Researcher: The starting design is an 87-residue minibinder against a dinitrogenase iron-molybdenum cofactor biosynthesis protein from a Micrarchaeota archaeon.

Target: MKAIVPSQTPSMDSKLSPVFGRCPYFMLVEIEGGKVVGNTAVPNEAANQQGGAGVAAAQAAHDQGATTLIAGTVGPKAFSALESFGIEVYDSTSGTVQENVDAFLQGKLPKANPGSHAGFLKK

Starting binder: SNAAMEEALKDLEKFMKKQIKDKKKMKKMMKELDPDADVSKASTDKDFIKLIKKQVKKVRKKALKQPKDQRKAVVLQFKDHVADFFN

In silico complex, binder last:
Amino acid sequence: MKAIVPSQTPSMDSKLSPVFGRCPYFMLVEIEGGKVVGNTAVPNEAANQQGGAGVAAAQAAHDQGATTLIAGTVGPKAFSALESFGIEVYDSTSGTVQENVDAFLQGKLPKANPGSHAGFLKK
Amino acid sequence: SNAAMEEALKDLEKFMKKQIKDKKKMKKMMKELDPDADVSKASTDKDFIKLIKKQVKKVRKKALKQPKDQRKAVVLQFKDHVADFFN
């Protein structure tokens, strides 16, 4: 399986980006047998789009073959696109990309729902 | 300098003010994106302008928690979320 994670830098040691559609990078993490077997980083081409960045980022995740997104807030249109692509969304926690992937593999991240953008301004 | 972030915040405030004519949708958007906001008593344009300025201030605080080169992206992402309610 392949997970996609919004990141601030092109490294597994990066902090997650707080945003999905306009994040600077995506980490693509290959997972086999419950273990990370590879990773790559790609720049997010949607980051500077005038509008529709969330849906464009969802399309990019689909084109990369991702089946799982680990992210903070995801807007309702982006969430609908991810669902239509069969991409499951999991709520990220504080920490690095590596730490979030480890938490996902341990079953510690909650599955997101259509309201995952709720509380964008929550303290 | 935070010039790019501040320009995006000014554009965000202008965009949100254009949406005040649909007060019901404004309340729905504000409650969803900021559950701590009290929007129940807002009724006039002046009430909504005060709420908009409050939300813009919170967006600035969230953006300032990020590295300089990512601050504008936080503001634009919030604007995208707002636009989703009105498009």

How does it sit?

Modeller: Binder helices 2, 3 and 4 gather around the target's F120 and L121, while helix 4 also runs along the target loop from P18 to R22. All structures and outcomes here are computed predictions of the interface, not measurements.

Researcher: Binder Q77 touches target V19 and F120 and hydrogen-bonds to the backbone of G21 and R22. Does the Q77R mutant bind more tightly?

Modeller: No, predicted binding is weaker, and no reliable pose emerges. Arginine may be too long here, and would bring positive charge near target R22.

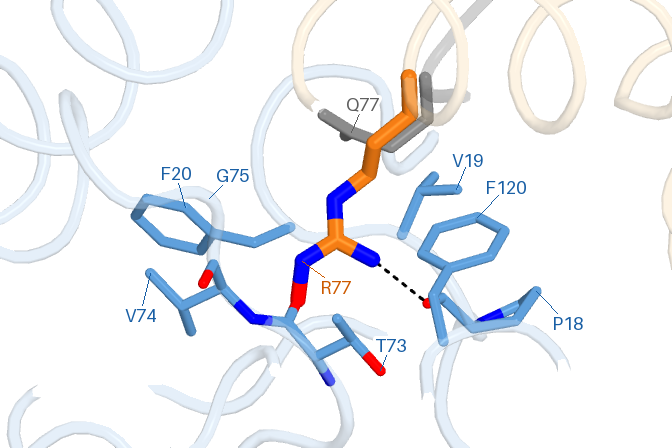
Q77R near target V19, F20 and F120, with the old side chain gray, the new one orange and target residues blue. Here and below, any dashes link polar atoms that lie close in one sampled model; the text goes by what most predictions agree on, which may be fewer bonds.

Researcher: Would P35L, at a loop proline resting on target G119, destabilise the complex?

Modeller: No, stability likely stays the same. Leucine also reaches target K122, apparently to little benefit.

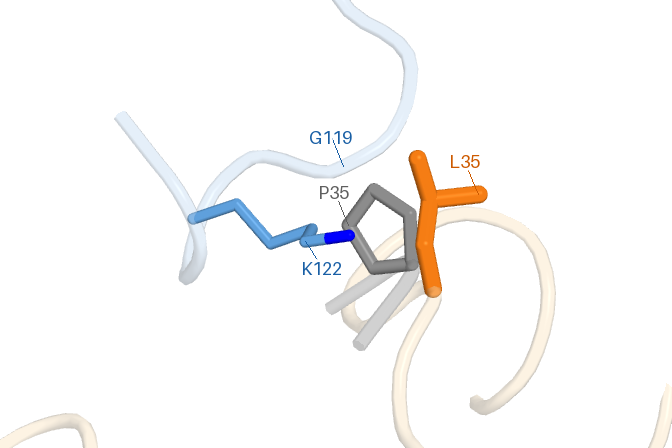
P35L with target G119 and K122.

Researcher: Binder D80 forms a salt bridge with target R22, and binder H81 touches target F120. Does D80P+H81Y bind more tightly?

Modeller: No, far less tightly in the prediction, with no trustworthy pose. Proline removes the charge and may distort helix 4, while tyrosine may crowd its site. Either could be responsible.

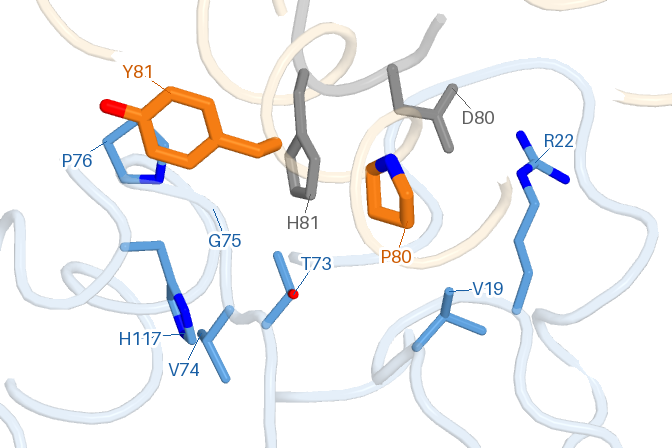
D80P+H81Y near target R22, G75 and P76.

Researcher: Binder Q66 hydrogen-bonds to target Q8 and touches P18; binder Q70 lies against target Q8 and P24. Would Q66K+Q70R be a step backward?

Modeller: Yes, predicted binding worsens greatly, and the pose is uncertain. Long, positive side chains may suit this uncharged patch poorly, though their effects can't be separated.

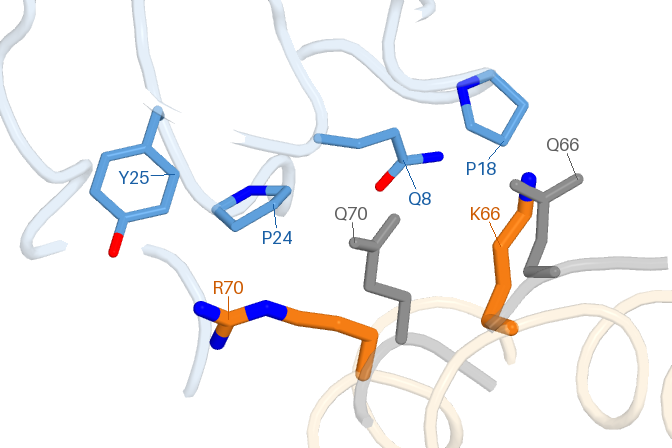
Q66K+Q70R near target Q8, P18 and P24.

Researcher: Binder E32 packs against and hydrogen-bonds to target H117, and its backbone bonds to G119. Does E32R tighten binding?

Modeller: No, predicted binding is essentially unchanged. Arginine trades target H117 for A118 and keeps the backbone bond, suggesting the acidic side chain is dispensable.

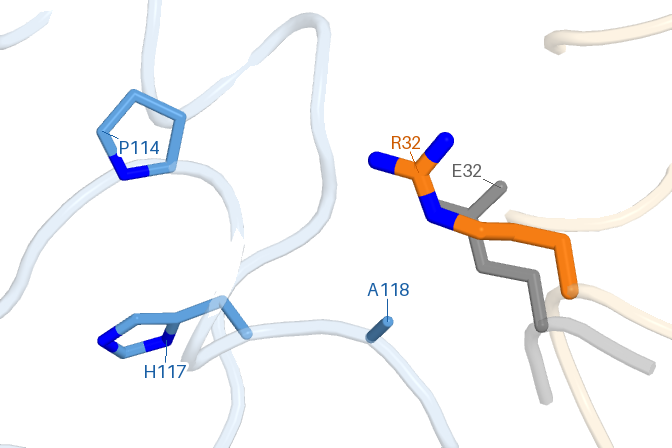
E32R with target H117 and A118.

Researcher: Binder L76 leans on target R22. Would you expect L76F to destabilise the complex?

Modeller: No, stability probably holds level. The ring leans on the same arginine, and binder D36 gains a salt bridge with target K122, without evident advantage.

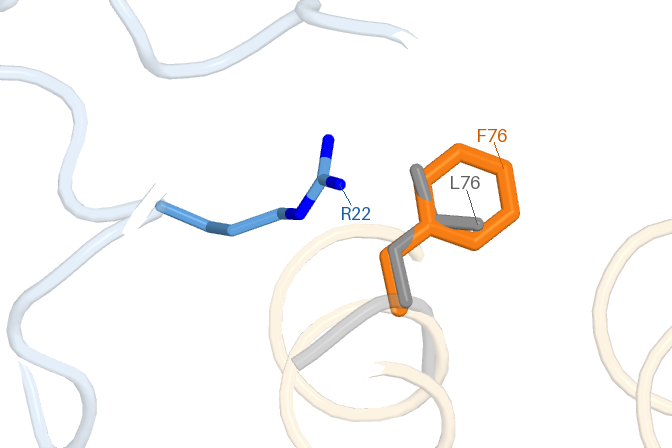
L76F beside target R22.

Researcher: Binder L33 makes backbone hydrogen bonds with target F120 and L121. Does L33V bind more tightly?

Modeller: No, just as tightly in the model. Valine preserves those bonds, which don't involve the side chain.

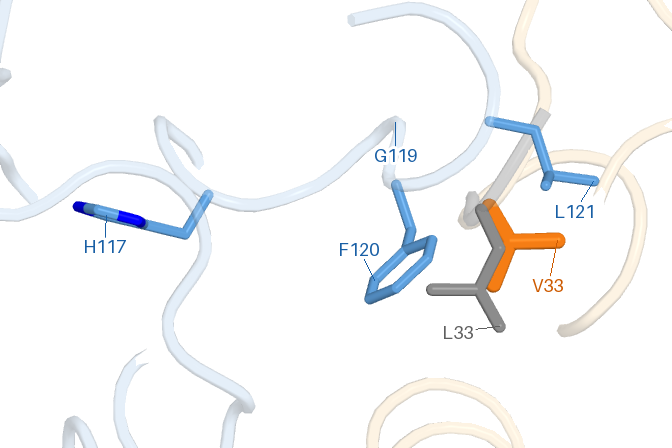
L33V with target F120 and L121.

Researcher: Would E32D+F78W be a setback? It shortens the binder's contact with target H117 and enlarges the ring against target F120 and L121.

Modeller: No, the prediction is more like standing still. Both side chains keep their partners. The binder loses backbone bonds to target G119 through L121 but gains packing on P18 and V19, perhaps in compensation.

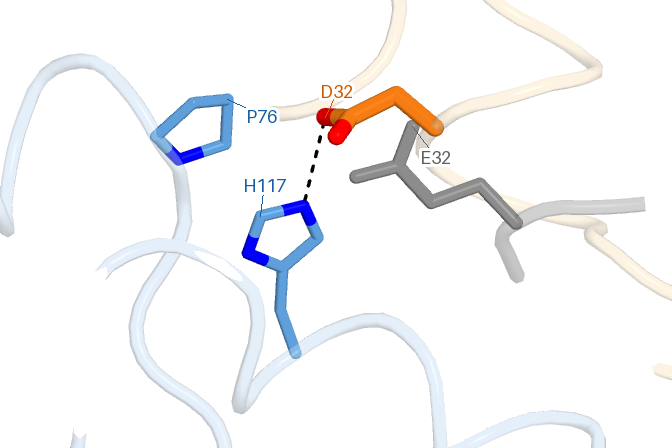
E32D near target P76 and H117.

Researcher: Binder F85 only grazes target H117. Does F85Y bind more tightly than the starting design?

Modeller: Yes, it is predicted to bind far more tightly and becomes the incumbent. Tyrosine settles against target P76, while binder D36 gains a hydrogen bond to the backbone of target K123, and binder Q70 one to Q8. Aromatic rings pack well on proline, which may help, though the contacts don't reveal why the hydroxyl matters.

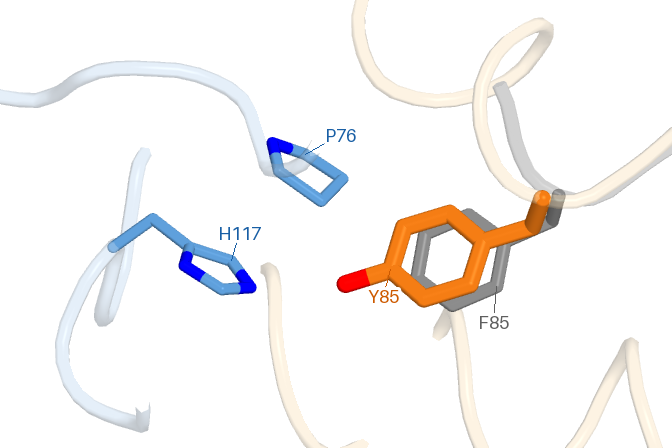
F85Y with target P76 and H117.

Researcher: Would D36L+Y85F, altering those contacts with target K123 and P76, destabilise the complex?

Modeller: Yes, it is likely destabilised. Leucine finds no steady partner, and phenylalanine again just brushes target H117. Undoing the tyrosine probably contributes, but leucine's share is unknown.

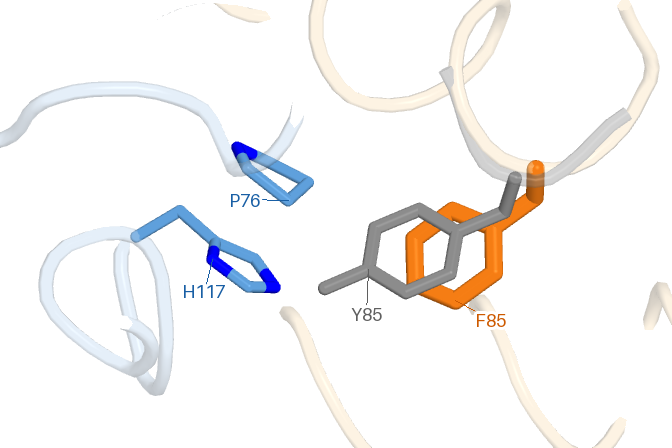
Y85F with target P76 and H117.

Researcher: In the incumbent, binder H81 touches target T73, V74, G75 and F120 and hydrogen-bonds to the G75 backbone. Does H81W bind more tightly?

Modeller: No, far less tightly, as modelled. Tryptophan reaches target P76 but loses T73, V74 and the hydrogen bond. The site seems to suit a small, polar ring.

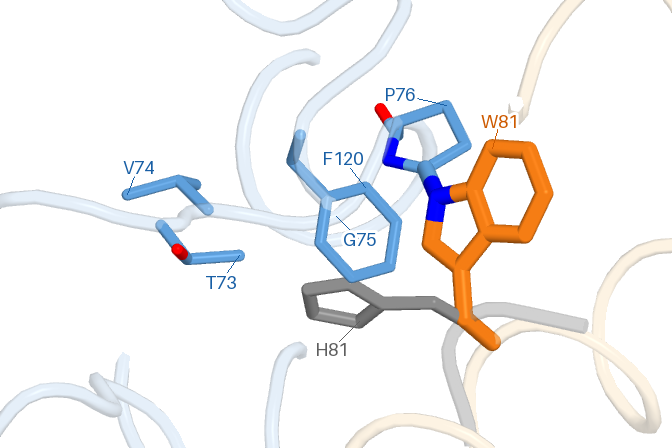
H81W among target T73 to P76 and F120.

Researcher: Binder Q70 now hydrogen-bonds to target Q8, and binder Q77 originally gripped the backbone of target G21 and R22. Would Q70M+Q77N be a step backward?

Modeller: No, a predicted step forward, and the new incumbent. Methionine spreads across target Q8, P18 and P24, while the shorter asparagine retains only V19. Hydrophobic packing on the prolines may outweigh the lost hydrogen bonds, but neither change is tested alone.

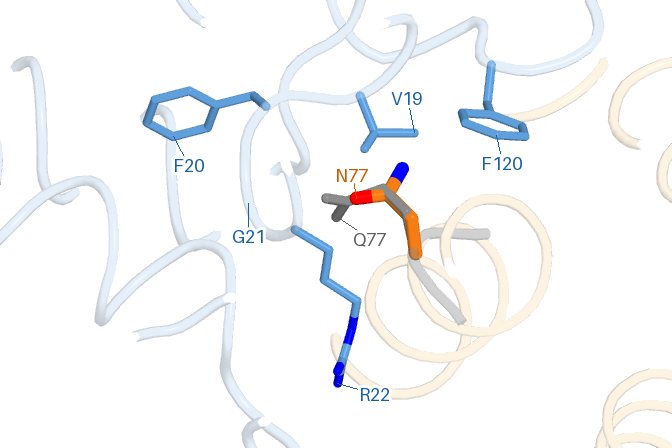
Q77N near target V19, G21 and R22.

Researcher: Binder H81 now contacts just target G75, keeping its hydrogen bond. In this background, does H81W improve on the incumbent?

Modeller: No, predicted binding is much weaker. Tryptophan leaves target G75 for P76 and F120, and binder L33 loses its backbone bonds. Again the ring looks too bulky.

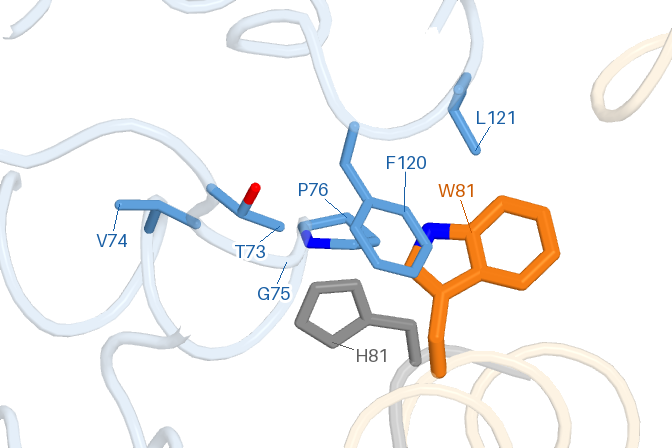
H81W near target G75, P76, F120 and L121.

Researcher: Binder P35 touches target G119 and K122, and binder D80 pairs with target R22. Would P35N+D80L destabilise the complex?

Modeller: Yes, likely severely, and no dependable pose remains. Since position 35 tolerated leucine, I suspect the lost salt bridge, although D80 is never changed alone.

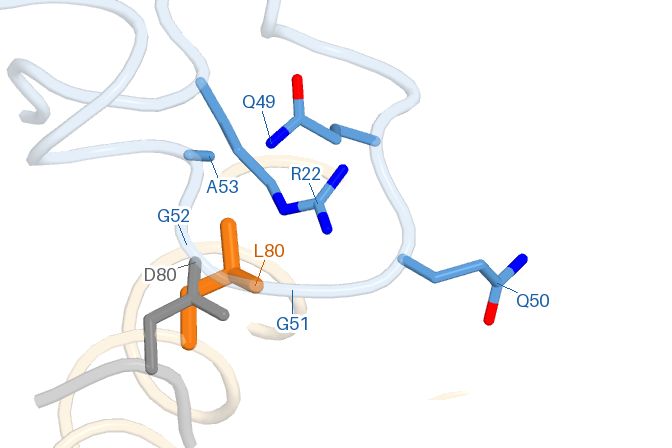
D80L near target R22 and Q49 to A53.

Researcher: Binder F78 packs against target F120 and L121. Does F78Y bind more tightly?

Modeller: No, less tightly by prediction. Tyrosine keeps both partners, but binder V74 loses target F120. Tryptophan was tolerated in a paired change, so the trouble may be a hydroxyl in hydrophobic surroundings rather than size.

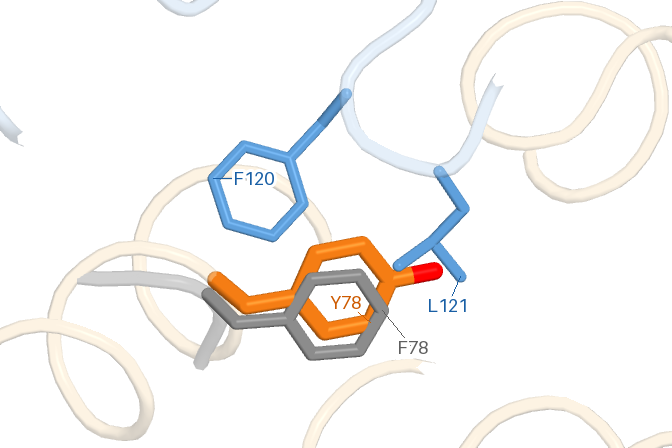
F78Y against target F120 and L121.

Researcher: Binder N77 touches only target V19. Would N77E set the binder back?

Modeller: No, it is a predicted advance and becomes the incumbent. Glutamate restores packing on target F120 and hydrogen bonds to the G21 and R22 backbone, while binder H81 regains target T73 and F120. It has glutamine's reach, and its negative charge plausibly suits a loop where arginine fared poorly.

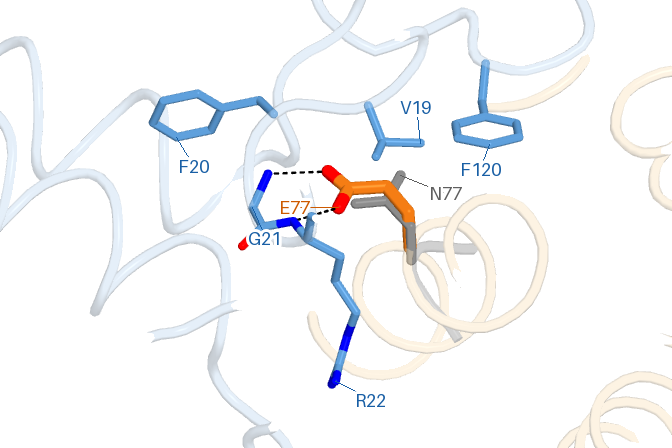
N77E with target V19, G21, R22 and F120.

Researcher: Does L33F, at the binder residue whose backbone pairs with target F120 and L121, tighten binding?

Modeller: No, modelled binding is weaker. The ring keeps those bonds and adds packing on target L121, but binder Y85 loses target P76 and binder H81 loses target V74. Since valine was tolerated, extra bulk may shift the binder.

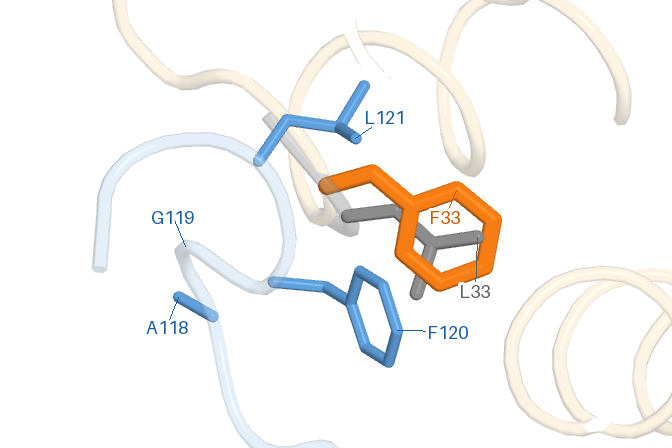
L33F near target G119, F120 and L121.

Researcher: Which design comes out best?

Modeller: The one carrying Q70M+Q77E+F85Y, predicted with a confident interface to bind far better than the start: SNAAMEEALKDLEKFMKKQIKDKKKMKKMMKELDPDADVSKASTDKDFIKLIKKQVKKVRKKALKQPKDMRKAVVLEFKDHVADYFN

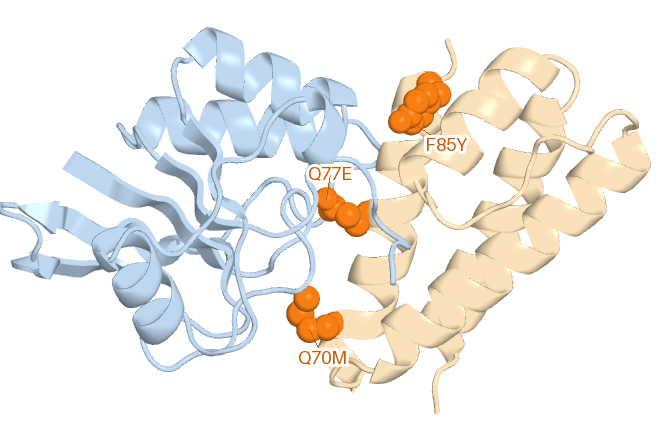
The final complex, target pale blue and binder pale orange, with changed side chains as orange spheres.

Researcher: What does this target want from a binder?

Modeller: The predictions favor hydrophobic cover for target F120 and L121, supplied by binder V59, V74 and F78, plus backbone pairing from a modestly sized residue 33. Along helix 4, they favor glutamate at 77 for the target's G21 and R22 backbone, histidine at 81 for G75, and tyrosine at 85 for P76. Methionine at 70 over the target's prolines and aspartate at 80 opposite R22 also look useful, though that evidence comes from paired changes.

Binder positions 32, 35 and 76 tolerate the single changes tried. The predictions argue against arginine at 77, positive charges at 66 and 70 together, tryptophan at 81, tyrosine at 78 and phenylalanine at 33.